Tuning a nanobody against an arsenate reductase

The target is an arsenate reductase from Methanomicrobiales, possibly one domain of the full protein. Its binding site consists mostly of loops, plus a short helical stretch.

Target sequence: MKQKVLFIGTNNAARTQMAEGYLRARYGDRYEACSAGIAPTALDPLAARMMGEIGVDISKQRAKDLALFDGKEMDYVVVLCAGGVCPMFPWAKETIHVDFPDPGRATGTPDKVMAAYRRSRDAVTAWLDGRFGVK

Starting nanobody: QVKLEESGGGLVQAGRSLRLSCAASEHLSNFLSMGWFRQAPGKERESVAVITISSGTTSYADSVKGRFTISRDNAKKTLYLQMNSLKPEDTAVYYCAARRRGSFNFGSWGQGTQVTVSS

The two are predicted to dock like this:
Amino acid sequence: MKQKVLFIGTNNAARTQMAEGYLRARYGDRYEACSAGIAPTALDPLAARMMGEIGVDISKQRAKDLALFDGKEMDYVVVLCAGGVCPMFPWAKETIHVDFPDPGRATGTPDKVMAAYRRSRDAVTAWLDGRFGVK
Amino acid sequence: QVKLEESGGGLVQAGRSLRLSCAASEHLSNFLSMGWFRQAPGKERESVAVITISSGTTSYADSVKGRFTISRDNAKKTLYLQMNSLKPEDTAVYYCAARRRGSFNFGSWGQGTQVTVSS
């Protein structure tokens, strides 16, 4: 039976979507991945493009409200909050807090913005490989 | 404390439609999000649909996707739930709820309105 992993952020737009898609694509034999936010917006198209560069299609994923997961027990909850109020999810067997820079705040030329998204993607995927890729 | 009052419930045949309304005592922009929840007899209350007020982004439980639509009218301070293609499994007390910025949980709740779907 697959272990359930919920990634929680604010907007559920970039980092949490990349995390959901990567865990599902690389480790979906062991994990059931989902993601949510406390103020969802929409899947960030640059995040989808960056995941496409590494062969992971997240284009069908949607931003969704954390309230839809009320009462649903998770084996792991990974909270991607940065400097603000971190959501509490009481139906988690284990809660992990991790902070990745928000690529949506990047400014400058298109190349600099894309570099920020790649750095965020690479940080997220490397962390997931280290945390969930063993065994 | 905001007051939330649901209306529009009732008895309806399967396959038919019903629209629920929730009147709020303050501007909807005061809330981070609003939603509809339901509780059937002997079951835990469950999330049905949530709207994030600032972005307009909607989220739906899988059981109602494609059949129910959450919306709001800011001028009337009213939240709506359009329920199409109703099934007996949709029978429940439906609650309107609101979540303020800085709050993790939905802290404001209506009294509920009964929806009964007969075969």

Every structure and outcome here is computed, and none is measured. Numbering runs sequentially along each chain, without an antibody scheme. Each step changes the running best, initially the starting nanobody.

Problem: The binder's S59, in CDR2, hydrogen-bonds to the backbone of target D65, while F104, in CDR3, rests against target L66, P87 and M88. Is S59→E + F104→V tolerated without loss of predicted affinity?

Solution: No, much is lost, and no reliable pose emerges. Glutamate may repel D65, and valine offers less surface, but their effects cannot be separated.

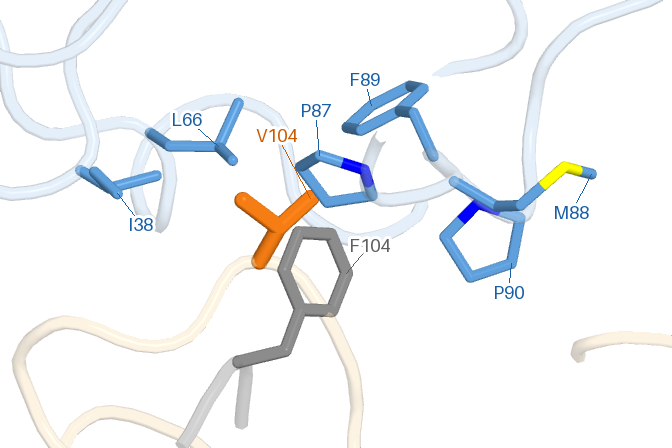
F104→V near target L66, P87 and M88, with old side chains gray, new ones orange and target residues blue. The close-ups each come from a single predicted structure, whose polar contacts are dashed; the text goes by what most predictions agree on, which may be fewer bonds.

Problem: The binder's R99 forms a salt bridge with target D65 and a hydrogen bond to the target's I38 backbone. With S59 also touching D65, how would S59→N + R99→I change the modelled interaction?

Solution: It would weaken it greatly, leaving the placement uncertain. Isoleucine cannot make either of arginine's bonds, though asparagine may share the blame.

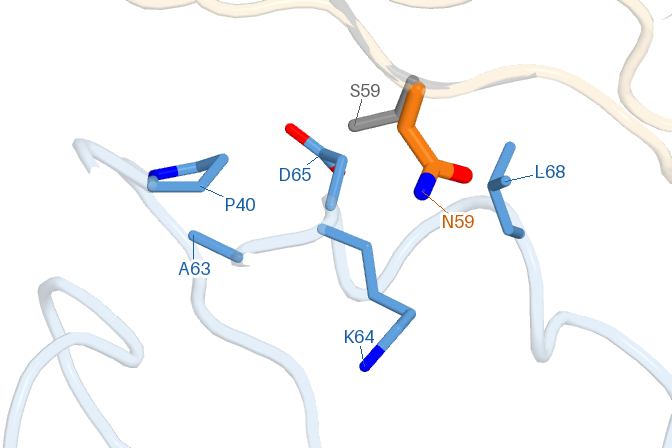
S59→N overlaid on the earlier pose, near target K64, D65 and L68.

Problem: The binder's F104 lies against target L66, P87 and M88. True or false: F104→W makes it a weaker binder in the prediction.

Solution: True, far weaker, with no trustworthy pose. The larger ring may not fit this arrangement of CDR3.

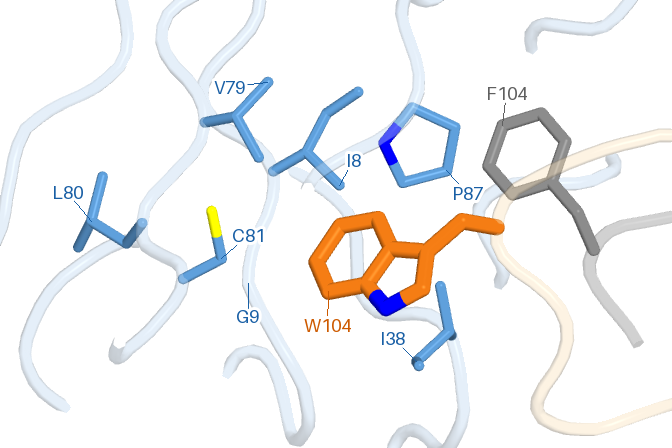
F104→W near target I38, V79 and P87.

Problem: I need predicted binding at least as good as the running best. The binder's T57, in CDR2, hydrogen-bonds to the backbone of target P40 and T41. Does T57→I clear that bar?

Solution: No, it falls far short and finds no convincing position. Isoleucine keeps threonine's branched shape but lacks its hydroxyl, which probably matters here.

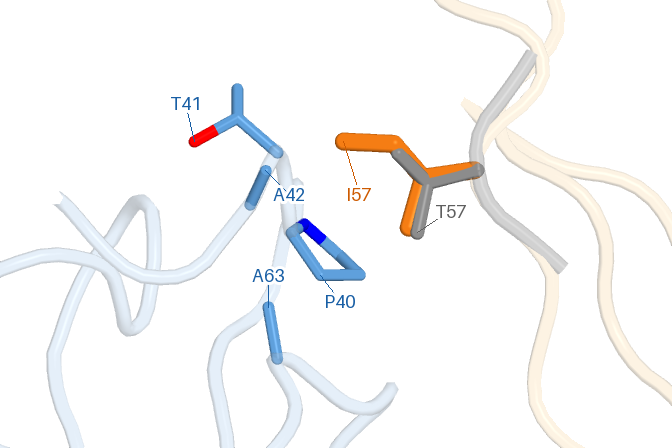
T57→I overlaid on the earlier pose, near target P40 and T41.

Problem: The binder's G102 and N105, both in CDR3, make no lasting target contact. Evaluate G102→L + N105→D: better, worse or equivalent predicted binding?

Solution: Better, and the pair becomes the running best. L102 meets target I38, while D105 stays unengaged. The binder's F104 also trades target P87 and M88 for D70 and W91. Hydrophobic contact with I38 plausibly helps, but neither change is tested alone.

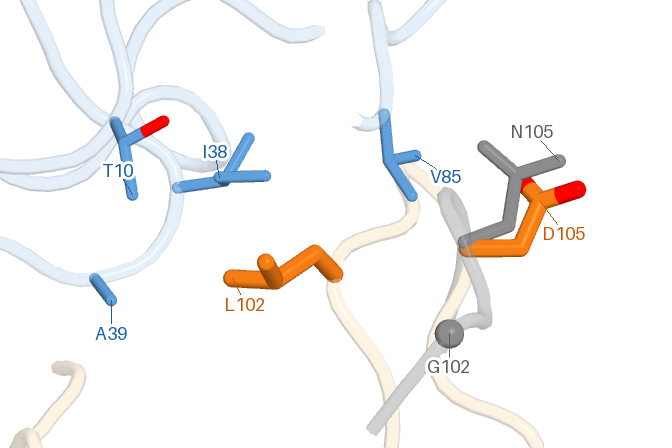
G102→L + N105→D, with target T10, I38, A39 and V85.

Problem: The binder's T57 now touches target P40 and T41, hydrogen-bonding to the latter's backbone. Does T57→I leave the target bound more firmly in the model than the running best does?

Solution: No, less firmly. Isoleucine touches both residues but loses the hydrogen bond, again suggesting that the hydroxyl counts.

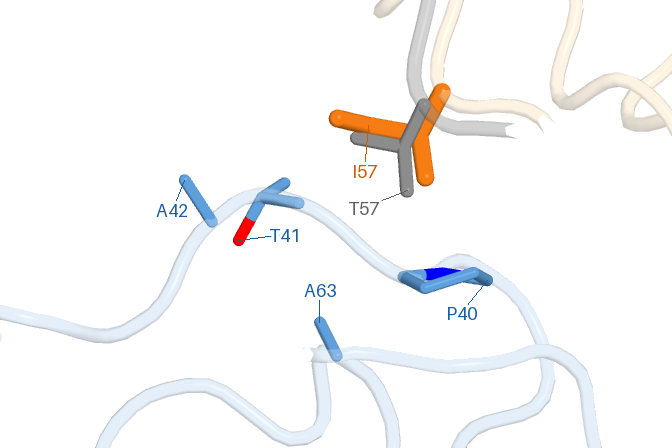
T57→I near target P40, T41 and A63.

Problem: The binder's L102 touches target I38, and F104 sits among target L66, D70, F89 and W91. Is L102→F + F104→E tolerated without loss of predicted affinity?

Solution: No, it drops sharply, and the pose becomes unreliable. Glutamate probably suits a largely oily patch beside an aspartate poorly, and the ring at 102 may add crowding.

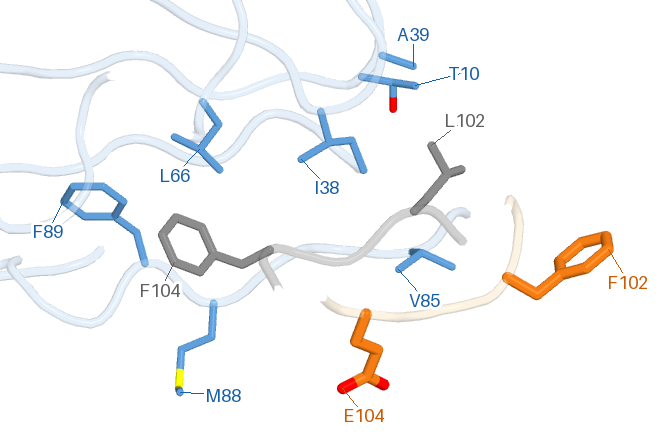
L102→F + F104→E overlaid on the earlier pose, near target I38, L66 and F89.

Problem: The binder's R99 still links target D65 and the I38 backbone. How would R99→N change the computed interaction?

Solution: It would weaken it severely, with no credible pose. This isolated change suggests that arginine's reach and positive charge matter, since asparagine and the earlier isoleucine lack both.

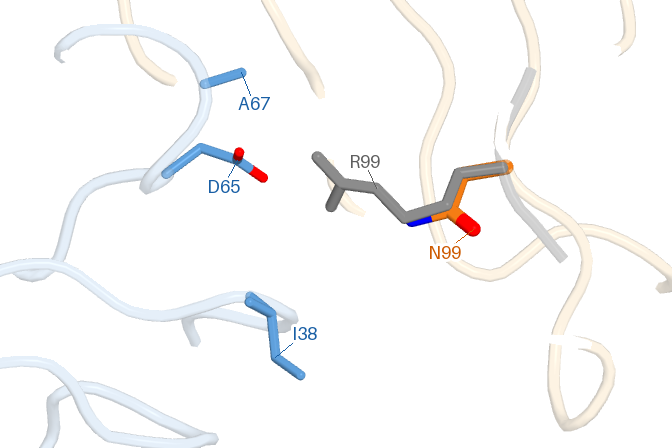
R99→N overlaid on the earlier pose, near target I38, D65 and A67.

Problem: The binder's L32, in CDR1, touches target A39, and L102 touches neighbouring I38. True or false: L32→F + L102→Y weakens predicted binding.

Solution: True, by a wide margin, and the model cannot place it reliably. Rings may be too bulky here, although both aromatic changes at 102 come with a second change.

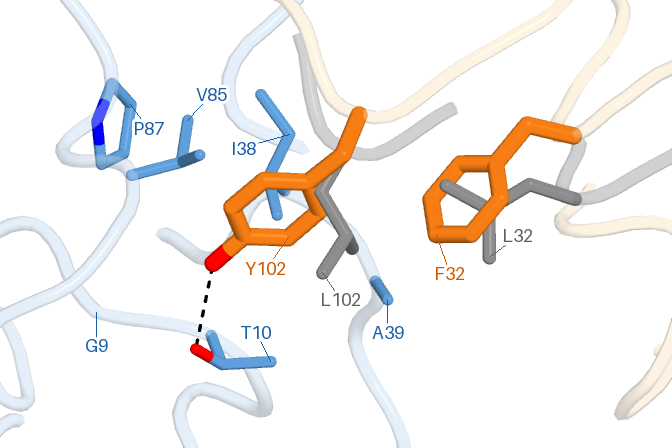
L32→F + L102→Y near target T10, I38 and A39.

Problem: I need to at least match the running best, whose F104 contacts target L66, D70, F89 and W91. Is F104→W predicted to clear that bar?

Solution: Yes, and it surpasses it, becoming the running best. Tryptophan spreads across target M88, P90 and W91, a good match for a broad ring. The same change fares very badly in the starting design, so the intervening changes at 102 and 105 probably position CDR3 to accommodate it.

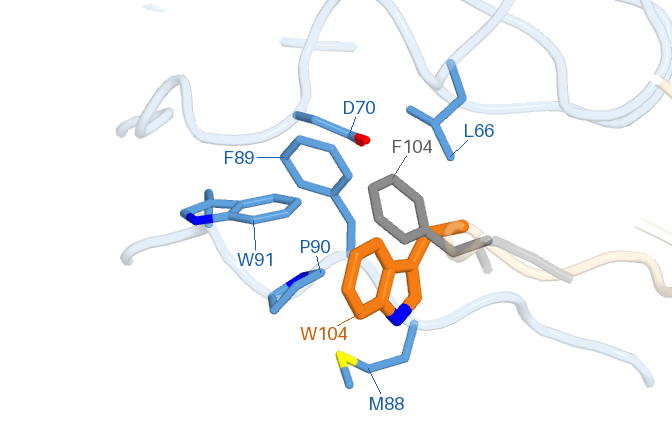
F104→W near target M88, P90 and W91.

Problem: The binder's L32 rests on target A39, while R101, in CDR3, only grazes target I38. Evaluate L32→I + R101→Y: better, worse or equivalent in the model?

Solution: Better, so both carry forward. I32 still touches A39 and Y101 still grazes I38, so the contacts do not explain the gain.

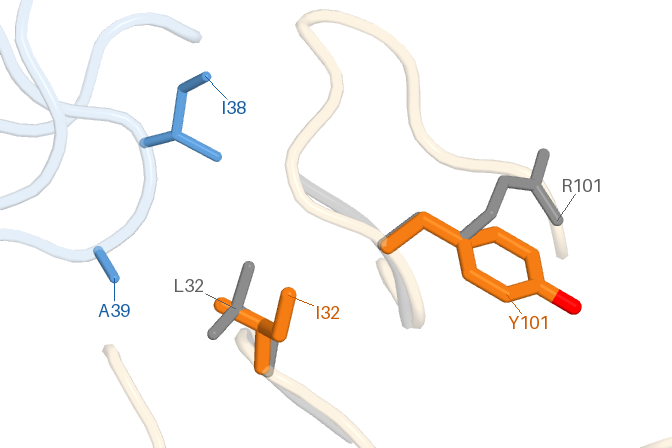
L32→I + R101→Y near target I38 and A39.

Problem: In CDR2, the binder's V50 touches target D65, and S55 hydrogen-bonds to the backbone of target P40. I'm curious whether V50→D + S55→D holds the target more firmly in the prediction.

Solution: No, far less firmly, without a dependable pose. D50 would likely repel D65, and aspartate at 55 cannot donate a hydrogen bond as serine can. Either could be responsible.

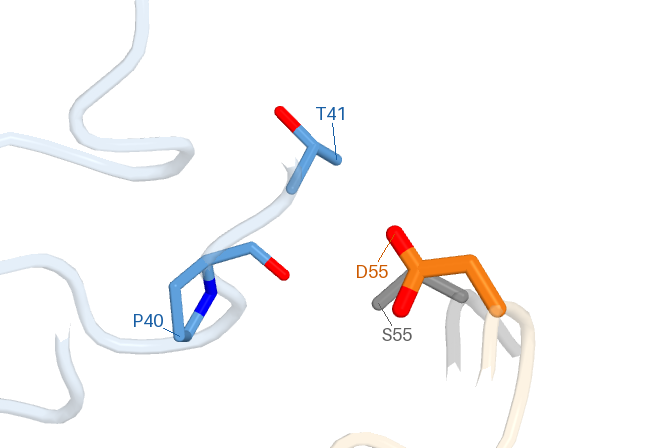
S55→D overlaid on the earlier pose, near target P40 and T41.

Problem: The binder's S59 bonds to the target's D65 backbone and touches L68, while S103 just brushes target I38. Is S59→Y + S103→H tolerated without loss of predicted affinity?

Solution: No, the loss is large. Y59 adds contacts with target P40 and K64 but forfeits the hydrogen bond, and H103 remains peripheral. The binder's L102 reaches target T10, but T52 and S55 lose their hold, suggesting that tyrosine pushes CDR2 away.

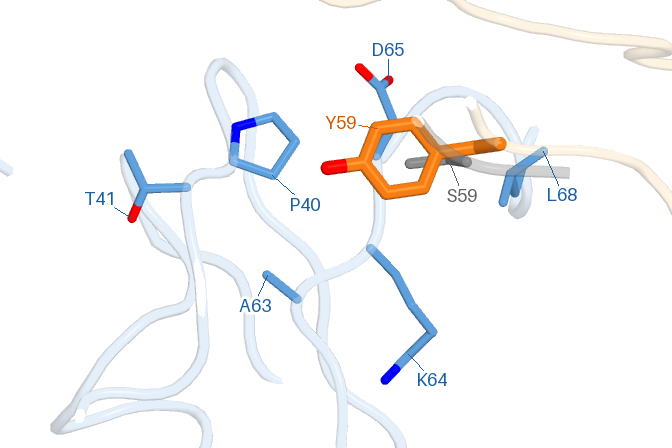
S59→Y near target P40, K64, D65 and L68.

Problem: The binder's Y101 only skims target I38. How would Y101→T change the predicted interaction?

Solution: It would weaken it. Threonine skims I38 too, so direct contacts offer no explanation. Tyrosine may help shape the loop.

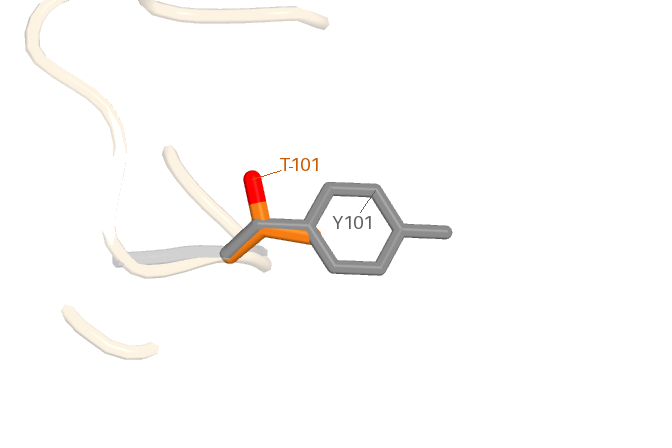
Y101→T, with no target residue near enough to draw.

Problem: The binder's I32 touches target A39, and W104 covers target M88, P90 and W91. True or false: I32→L + W104→N weakens modelled binding.

Solution: True, markedly. N104 makes no lasting contact, L32 only brushes the target, and the binder's framework residue F37 leaves target A67. Losing the large ring is the likeliest cause, though it is not isolated.

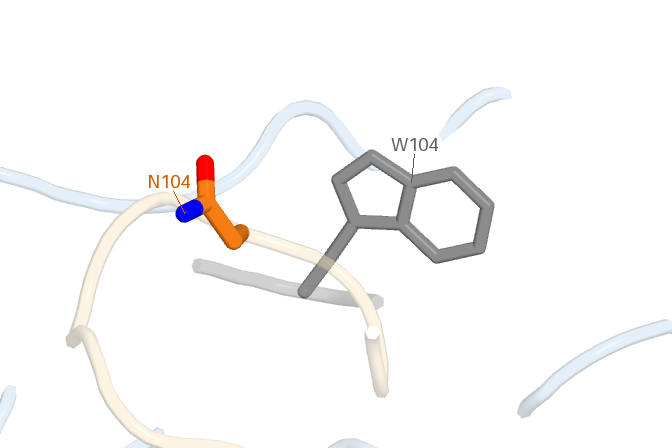
W104→N with the old binder overlaid on the new pose and no target residue near enough to draw.

Problem: I need predicted binding no worse than the running best, whose S59 engages target D65 and L68. Does S59→G clear that bar?

Solution: No, it falls far short. Glycine loses the hydrogen bond and scarcely reaches L68, while the binder's F37, S47 and T57 each lose a contact. Serine's small polar side chain seems to steady this whole region.

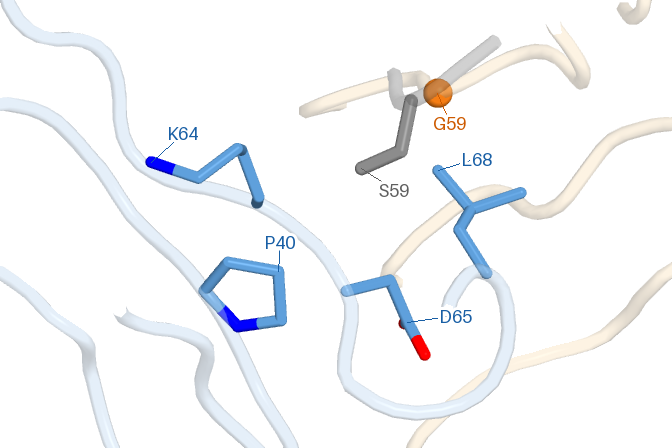
S59→G near target K64, D65 and L68.

The overall best carries L32→I + R101→Y + G102→L + F104→W + N105→D. It is predicted to bind far better than the start, with a confidently modelled interface.

Final nanobody: QVKLEESGGGLVQAGRSLRLSCAASEHLSNFISMGWFRQAPGKERESVAVITISSGTTSYADSVKGRFTISRDNAKKTLYLQMNSLKPEDTAVYYCAARRYLSWDFGSWGQGTQVTVSS

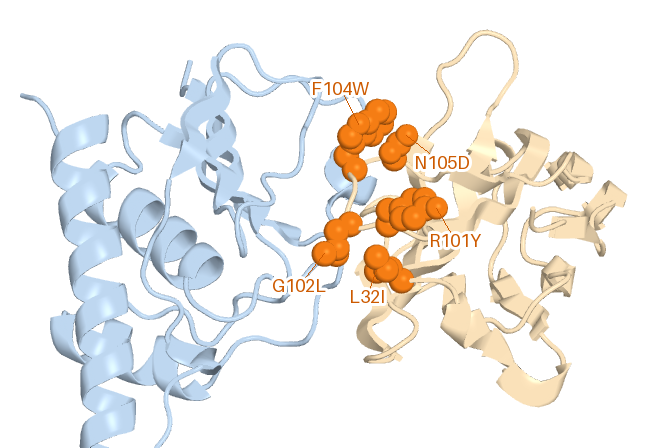
The final complex, with the target pale blue, the binder pale orange and changed side chains as orange spheres.

So what does this target want? The predictions favor small hydroxyl-bearing residues at binder positions 57 and 59, bonding to the backbone of target T41 and D65, and arginine at 99, linking target D65 and I38. The binder's S47 and S55 add bonds to the backbone of target A67 and P40, though neither is tested alone.

Around those anchors, the predictions favor aliphatic residues at 32 and 102 against target A39 and I38, tyrosine over threonine at 101, and tryptophan at 104 against target M88, P90 and W91, provided L102 and D105 are present. They argue against removing the anchoring hydroxyls or arginine and, less certainly because those changes come in pairs, against acids near target D65, rings at 32 or 102, and small or charged residues at 104.